The surface our binder covered was a largely hydrophobic stretch of a globin from the Terrabacteria group, formed by several helices and the loops between them. It was rich in aromatic side chains, with polar and charged residues among them.

The target's sequence was: MDPVGLVYKAIGSDEPFYRLVEHFYAGVEKDPILRPLYPEDLAPGKEHLALFLIQRTGGRQTYSEQRGHPRMRQRHMPFKIGRKERDAWIKNMDAALDAVPEFAPHAQTMREFFDSFATFMINQPE

We began with this 84-residue minibinder: SEEEREEVKEKLREFLRAAQAGDKKAMDDAMKYLREAAKANGKEEGAEDILKFYDEAADEEGGVLSLDDVFIIIMHILYLLGLN

Here is the predicted structure of the unmutated complex.
């Protein structure tokens, strides 16, 4: 059984996912640890993350059907992700989960899912 | 296939390292391997979706990936292949 894959049906709509992502990115914008890891324009990332979370939690396959987004021609700056960046990411996502009431019954499930990502990021050499 | 699982996870770590370094060629190479692994496991449609997202987010001529774009690619592949 995939408990993450059941969250969308329990919530019942797309809108709470967009609110979750808006809260998360509002935190990112103000976080001096995370902000340098993101492009100047945050709008495409918000859309991508919302659509991915909807699909991952059992919603429509809209992420797989999304339209293209504007391409950036700037060089990608190298970045390092370690414990500090992981902790900041999780802190901002935890705050976002707390801010959207529809996620309250699913908070543990979603936190465990996001923790698996954070653990994967730390498990790098050097 | 525990060995296959660990190979996929290691390739995903290579993708992450390449993204952190801004090494587009290494990112493309890792994604090519992951595409083939997904097809070999009967997940061709899911692999096409991830590739479309990757191509749209990281154009060879200068696309920019956010940390979350990298997260989406990694977690999507882990889920697609039953490794999360």
């Amino acid at each position: 059984m995939d408990p993450v894959g059941l969250v969308y049906k329990a919530i019942g709509s797309d809108e709470p996912f967009y609110r979750l992502v808006e809260h998360f990115y509002a935190g990112v914008e103000k976080d001096p640890i995370l902000r340098p890891l993101y492009p100047e324009d945050l709008a495409p990332g918000k859309e991508h993350l919302a659509l991915f979370l909807i699909q991952r939690t059992g919603g429509r396959q809209t992420y797989s059907e999304q339209r293209g987004h504007p391409r950036m021609r700037q060089r990608h700056m190298p970045f390092k992700i370690g414990r500090k960046e992981r902790d900041a990411w999780i802190k901002n996502m935890d705050a976002a989960l707390d801010a959207v009431p529809e996620f309250a019954p699913h908070a543990q499930t979603m936190r465990e899912f996001f923790d698996s990502f954070a653990t994967f990021m730390i498990n790098q050499p050097e | 296939s525990e060995e296959e699982r660990e190979e996929v996870k290691e390739k995903l770590r290579e993708f992450l390292r390449a993204a952190q370094a801004g090494d587009k060629k290494a990112m493309d190479d890792a994604m090519k391997y992951l595409r083939e692994a997904a097809k070999a496991n009967g997940k061709e449609e899911g692999a096409e979706d991830i590739l479309k997202f990757y191509d749209e987010a990281a154009d060879e001529e200068g696309g920019v990936l956010s940390l979350d774009d990298v997260f989406i690619i990694i977690m999507h592949i882990l889920y697609l292949l039953g490794l999360n």

At the start, the binder's fourth helix made most of the contacts, reaching the target's Tyr38, Phe52, Trp89 and Phe117, while its first helix lay against the target's Phe120 and Met121. Nobody measured binding; every structure and outcome here was computed. In each round, a script made substitutions in the best design so far, the current lead.

Round one tried R17M/V64Y. The binder's Arg17, in helix 1, only grazed the target's Gln124 and Pro125, and its loop residue Val64 grazed the target's Gln74 and His76. Set against the starting design, the variant's predicted binding was judged about equivalent. Met17 found no lasting partner, Tyr64 settled against the target's His76, and the binder's Asp69 lost its hydrogen bond to the target's His48. Small gains and losses may have cancelled, and neither substitution was kept.

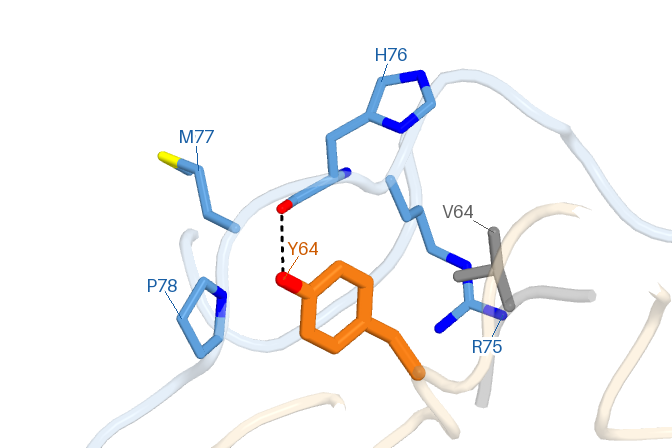
V64Y near the target's His76 and Pro78, with the old binder laid onto the new pose, the old side chain gray, the new one orange and target residues blue. Dashes in these pictures mark polar contacts in a single prediction; the discussion ignores those that don't recur across predictions.

Round two made R13Y/R17I, both in helix 1. Arg13 had rested on the target's Phe120, while Arg17 had only its glancing contacts. Given this pair, the model expected essentially unaltered binding. Tyr13 reached the target's Phe120, Asn123, Gln124 and Pro125, and Ile17 also met Pro125. Extra contact with the target's tail was apparently worth little, so the starting design stayed.

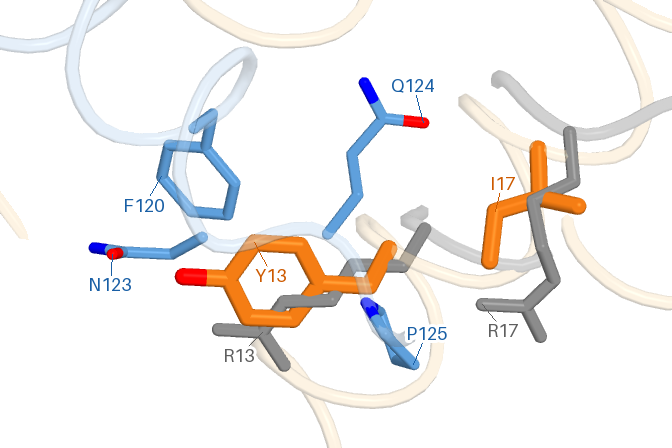
R13Y/R17I beside the target's Phe120, Asn123, Gln124 and Pro125.

Round three moved to helix 4 with I72L/H76F. Both old residues touched the target's Phe52 and Tyr63, and Ile72 also touched its His48. In the prediction, this left the binder neither clearly stronger nor weaker. The pose shifted, with Leu72 against the target's Leu49 and Phe52 and Phe76 lacking a consistent contact. The rearrangement seemed to trade one fit for a comparable one, and it was not adopted.

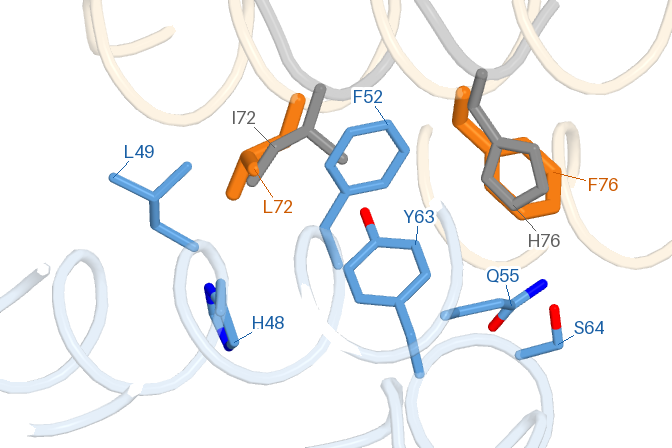
I72L/H76F with the target's His48, Leu49, Phe52 and Tyr63.

Round four brought L65F/L67I. The binder's loop residue Leu65 brushed the target's His76, while Leu67, in helix 4, sat among the target's Leu37, Tyr38, Ile81 and Trp89. Carrying both, the binder was predicted to attach more firmly. Ile67 exchanged the target's Trp89 for Phe79, Phe65 remained peripheral, and the binder's Gln20 gained a hydrogen bond to the target's Ile81 backbone. Isoleucine branches closer to the backbone and may have suited this pocket, although neither substitution was tested alone. This became the current lead.

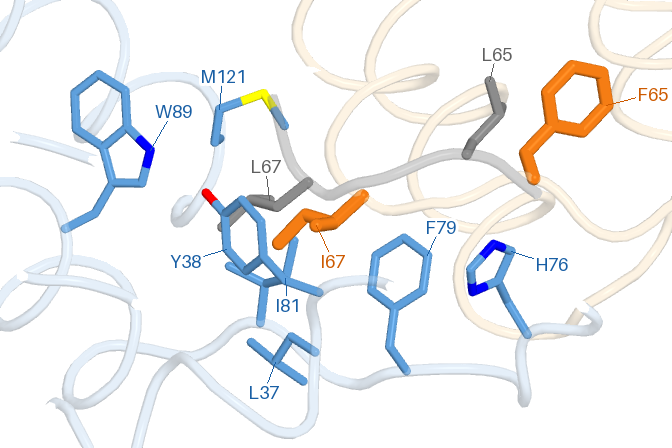
L65F/L67I among the target's Leu37, Tyr38, His76, Phe79 and Ile81.

Round five tried I67R/I74Y in helix 4. Ile67 occupied the pocket just described, and Ile74 lay on the target's Phe117, Phe120 and Met121. When these were introduced, the model showed far looser binding. It could not place the binder reliably, so there were no new contacts to read. Burying a charge, crowding in a tyrosine, or both could have been responsible. The pair was dropped.

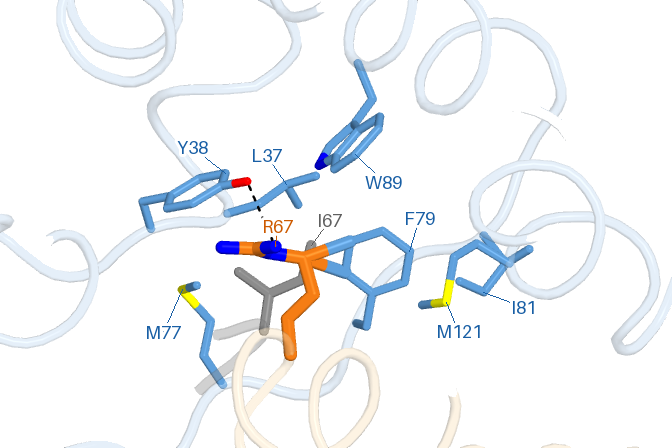
I67R with the target's Leu37, Tyr38, Phe79, Ile81 and Trp89.

Round six was E60H/D68M. Glu60, in helix 3, touched the target's Arg71 and formed a salt bridge with its Arg73. Asp68, in helix 4, hydrogen-bonded to the target's Tyr25 and touched its Tyr38 and Gly45. The variant behaved in the model as a compromised binder. His60 kept only the Arg71 contact, and Met68 lay against the target's Tyr38 and Leu49. Nonpolar contact probably could not repay the polar bonds of two carboxylates, and the current lead stood.

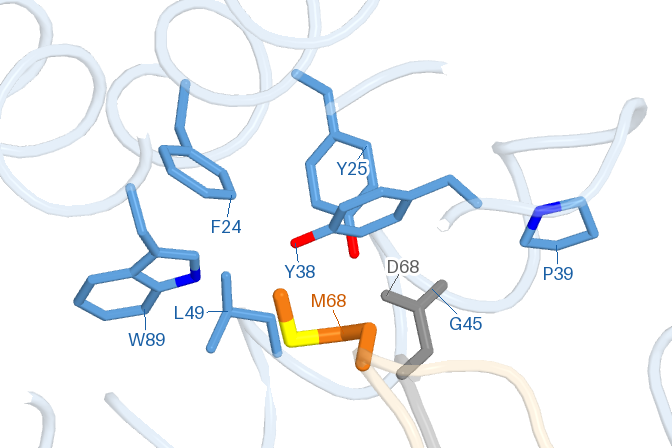
D68M near the target's Tyr25, Tyr38, Gly45 and Leu49.

Round seven paired E61N/I72L. Glu61, in helix 3, hardly reached the target's Arg75, and the binder's Ile72 touched the target's His48, Leu49 and Tyr63. Compared with the current lead, predicted binding was judged better. Asn61 now rested on that arginine, Leu72 kept only His48, and the binder's Tyr79 gained the target's Gln55. These modest changes did not clearly explain the gain, but both substitutions were carried forward.

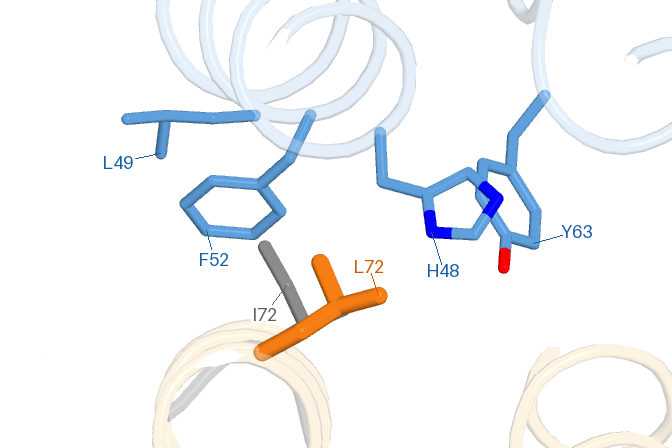
I72L beside the target's His48, Leu49, Phe52 and Tyr63.

Round eight made E60S/D68E. In this lead, the binder's Glu60 had no regular partner, while its Asp68 hydrogen-bonded to the target's Tyr25 and touched Tyr38. Given these substitutions, the model expected diminished binding. Ser60 was likewise unengaged. Glu68 left Tyr25, touched the target's Tyr38 and Pro39, and bonded to its Gly45 backbone. One extra methylene may have misplaced the carboxylate, though the charge lost at position 60 could also have mattered. Neither was kept.

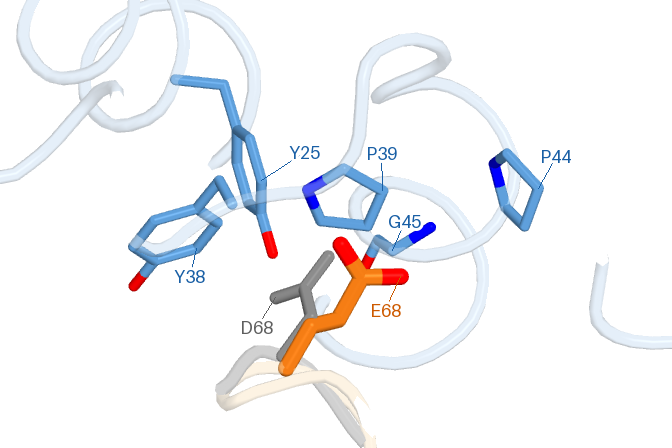
D68E with the target's Tyr25, Tyr38, Pro39 and Gly45.

Round nine returned to helix 1 with K9R/A19L. Lys9 lay on the target's Phe120, and Ala19 just reached the target's Phe79. The pair rendered the binder less potent in the prediction. Arg9 kept its contact and Leu19 pressed on Phe79, but neighbouring Gln20 lost its hold on the target's Ile81, hydrogen bond included. The larger leucine may have displaced it. The current lead was unchanged.

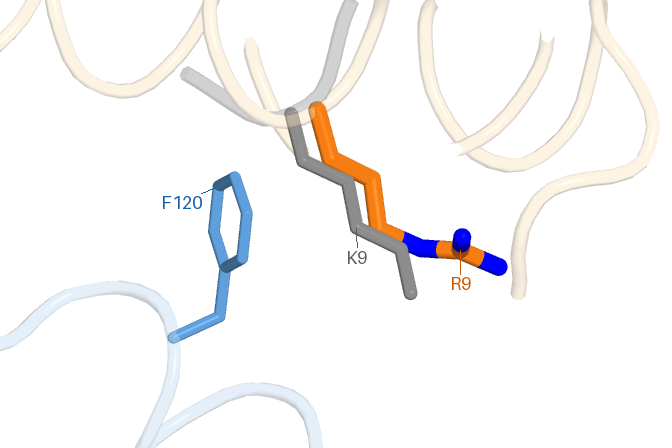
K9R next to the target's Phe120.

Round ten tried H76N/N84W. The binder's His76 touched the target's Phe52 and Tyr63. Its terminal Asn84 touched the target's Phe113 and hydrogen-bonded to Arg56 and Ser116 there. Carrying these, the binder was expected to attach less firmly. Yet Asn76 kept both neighbours, and Trp84 retained the old partners while adding the target's Phe52 and Phe117. The contacts did not explain the result, although a polar amide among aromatic rings might have been costly. The variant was set aside.

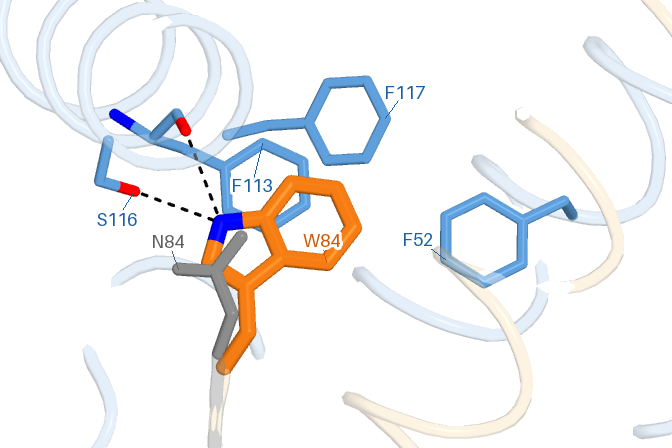
N84W with the target's Phe52, Phe113, Ser116 and Phe117.

Round eleven combined R13S/V64I/V70E. The binder's Arg13 and Val64 rested on the target's Phe120 and His76 respectively, and Val70, in helix 4, skimmed the target's Phe79. With these introduced, we saw far looser predicted binding, and no dependable placement of the binder. A carboxylate beside that phenylalanine was a plausible cause, but the three effects could not be separated. None went forward.

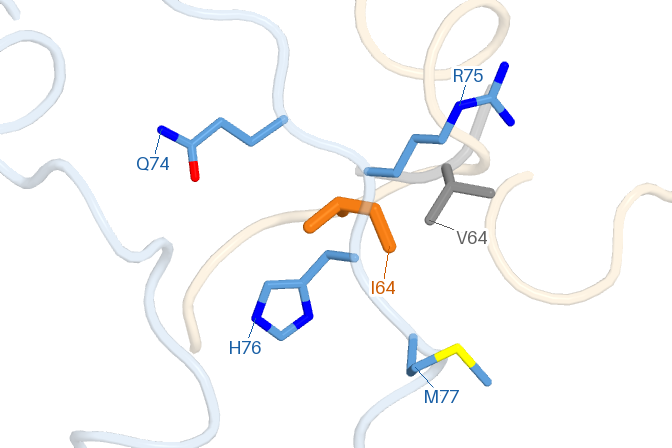
V64I near the target's Gln74, Arg75, His76 and Met77, with the variant laid onto the earlier design's pose.

Round twelve combined I50Y/H76F/L78M. Ile50, in helix 3, had no stable contact. In helix 4, His76 touched the target's Phe52 and Tyr63, and Leu78 touched the target's Phe120. The variant behaved in the model as a greatly improved binder. Tyr50 hydrogen-bonded to the target's Tyr63, and both new rings lay against that tyrosine and its neighbour Ser64. Phe76 kept the Phe52 contact, and Met78 stayed on Phe120.

Nearby, the binder's Phe53 gained the target's Gly68, His69 and Met72. The new aromatic cluster may have helped seat helix 3 against this target loop. No single substitution could take the credit, and H76F had brought no clear gain in different company in round three. All three entered the current lead.

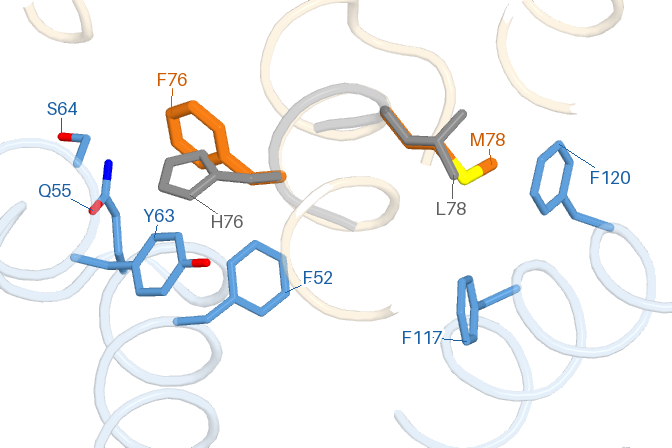
H76F/L78M with the target's Phe52, Tyr63, Ser64 and Phe120.

Round thirteen made A58S/E60S in helix 3. Ala58 had no persistent target contact, while Glu60 again formed a salt bridge with the target's Arg73. Against the current lead, computed binding was judged far worse. Neither serine engaged the target, and the binder's Phe53 lost the target's His69, Met72 and Arg73. The salt bridge may have held that loop close, and serine's low helix propensity could have added to the cost. The pair was discarded.

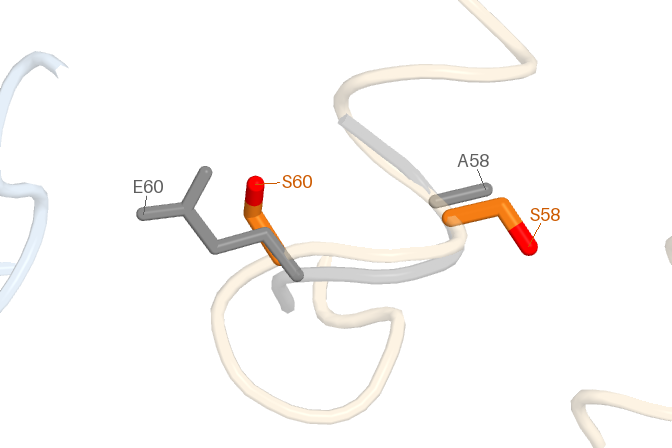
A58S/E60S with the old binder laid onto the new pose and no target residue near enough to draw.

Round fourteen repeated E60S/D68E in the new setting. The binder's Glu60 now had its salt bridge, and its Asp68 paired with the target's Arg71 while touching Tyr38 and Pro39. Given this pair, the model expected diminished binding. Glu68 traded Arg71 for a hydrogen bond to the target's Tyr25, Ser60 had no partner, and the binder's Phe53 lost the same three loop contacts. Reaching Tyr25 apparently could not replace two salt bridges, so the current lead remained.

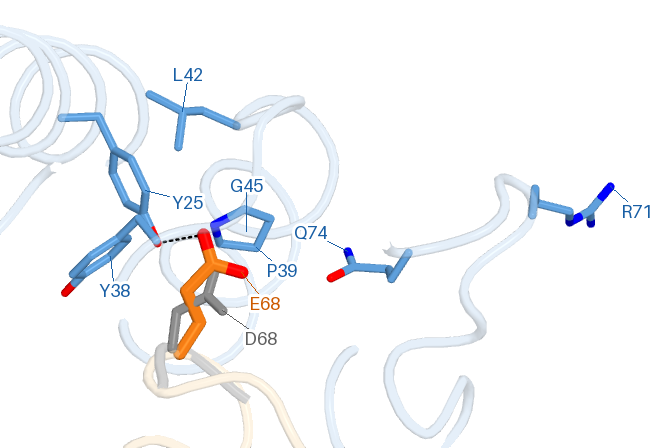
D68E among the target's Tyr25, Tyr38, Pro39 and Arg71.

Round fifteen tried R13V/D69Q/F71M. The binder's Arg13 lay on the target's Phe120. In helix 4, Asp69 bonded to the target's His69 and Arg71 and touched its Met72, while Phe71 nestled among the target's Ile81, Trp89, Phe117 and Met121. The substitutions rendered the modelled binder far less potent. Val13 kept its contact, but Gln69 merely brushed Met72, and Met71 held only Trp89 and Phe117. Both the lost charge and the less complete packing probably contributed. Nothing was retained.

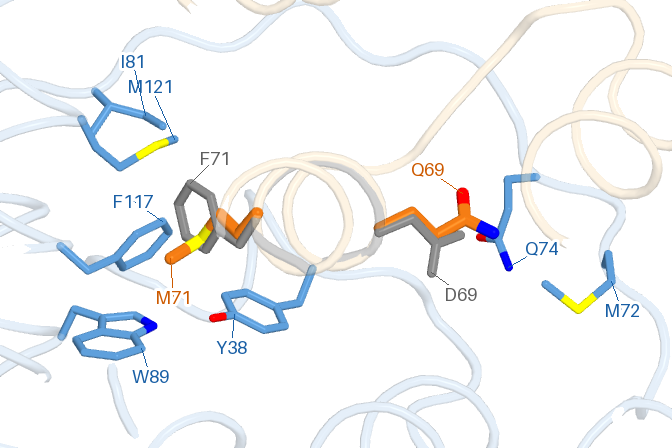
D69Q/F71M with the target's Met72, Ile81, Trp89, Phe117 and Met121.

Round sixteen was D68R/D69E, changing the two binder aspartates that shared the target's Arg71. Carrying these, the binder was predicted to attach far less firmly. Arg68 touched the target's Tyr38, Pro39 and Gly45, Glu69 had no lasting contact, and the binder's Phe53 lost much of its grip on the target loop. A positive charge may have repelled that arginine-rich loop, and the longer glutamate may have fitted poorly. The current lead stayed.

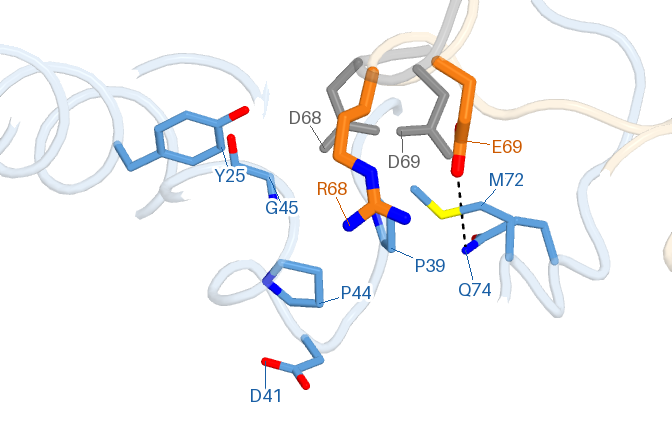
D68R/D69E near the target's Tyr25, Pro39, Gly45 and Met72.

Round seventeen made F53L/M78L. The binder's Phe53 spanned the target's Arg67, Gly68, His69, Met72 and Arg73, and its Met78 touched the target's Phe120. On introducing these, we saw far looser computed binding. The pose shifted, Leu53 reached only the target's Tyr63, and Leu78 lay on the target's Ser116 and Phe120. The binder also lost Tyr50's hydrogen bond and Glu56's salt bridge to the target's Arg73. Since earlier leads had tolerated Leu78, the missing ring seemed the likelier cause. This pair was also dropped.

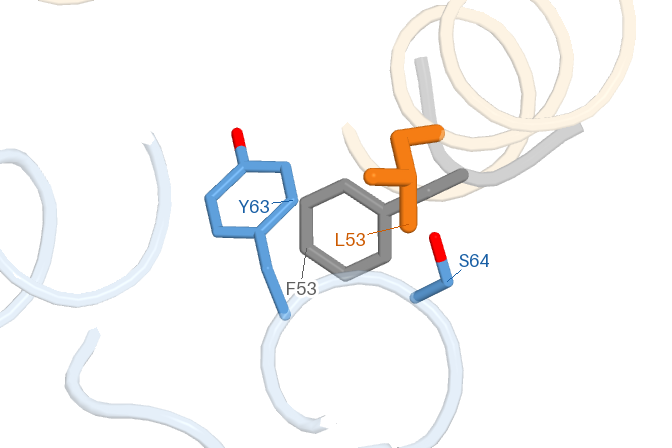
F53L beside the target's Tyr63 and Ser64, with the old binder laid onto the new pose.

The best design overall was therefore the one from round twelve, carrying I50Y/E61N/L65F/L67I/I72L/H76F/L78M. It was predicted to bind far better than the start, with a confidently modelled interface.

Its sequence was: SEEEREEVKEKLREFLRAAQAGDKKAMDDAMKYLREAAKANGKEEGAEDYLKFYDEAADENGGVFSIDDVFLIIMFIMYLLGLN

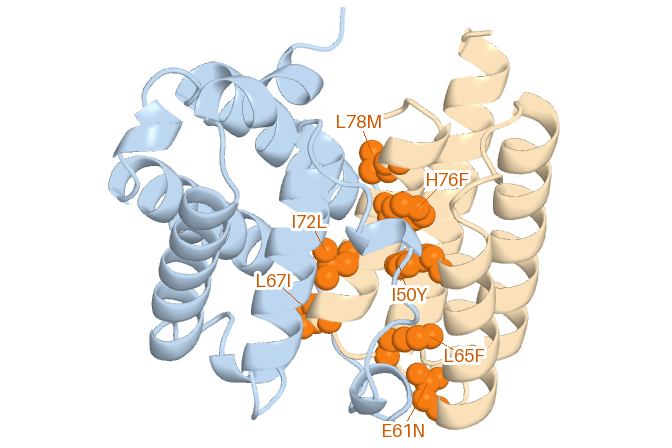
The whole final complex, with the target pale blue, the binder pale orange and side chains that differ from the start as orange spheres.

So what did this target want? The predictions favored a hydrophobic face on binder helix 4. That meant a branched aliphatic residue at 67 for the target's Leu37 and Ile81, phenylalanine at 71 for its Trp89 and Phe117, and nonpolar residues at 70, 72, 74, 75 and 78. They favored the binder's Tyr50 and Phe76 together around the target's Tyr63, and a broad ring at binder position 53 against the adjoining loop.

Around that core, they favored short acidic side chains at binder positions 68 and 69 for the target's Arg71, glutamates at 56 and 60 for its Arg73, and a glutamine at 20 free to reach its Ile81 backbone. They disfavored variants that put charge into the hydrophobic face, removed the acid at 60, replaced either aspartate, gave up the rings at 53 or 71, or added bulk beside position 20. Because substitutions always came in groups, each preference remained an inference, and simply touching more of the target was no guarantee of better predicted binding.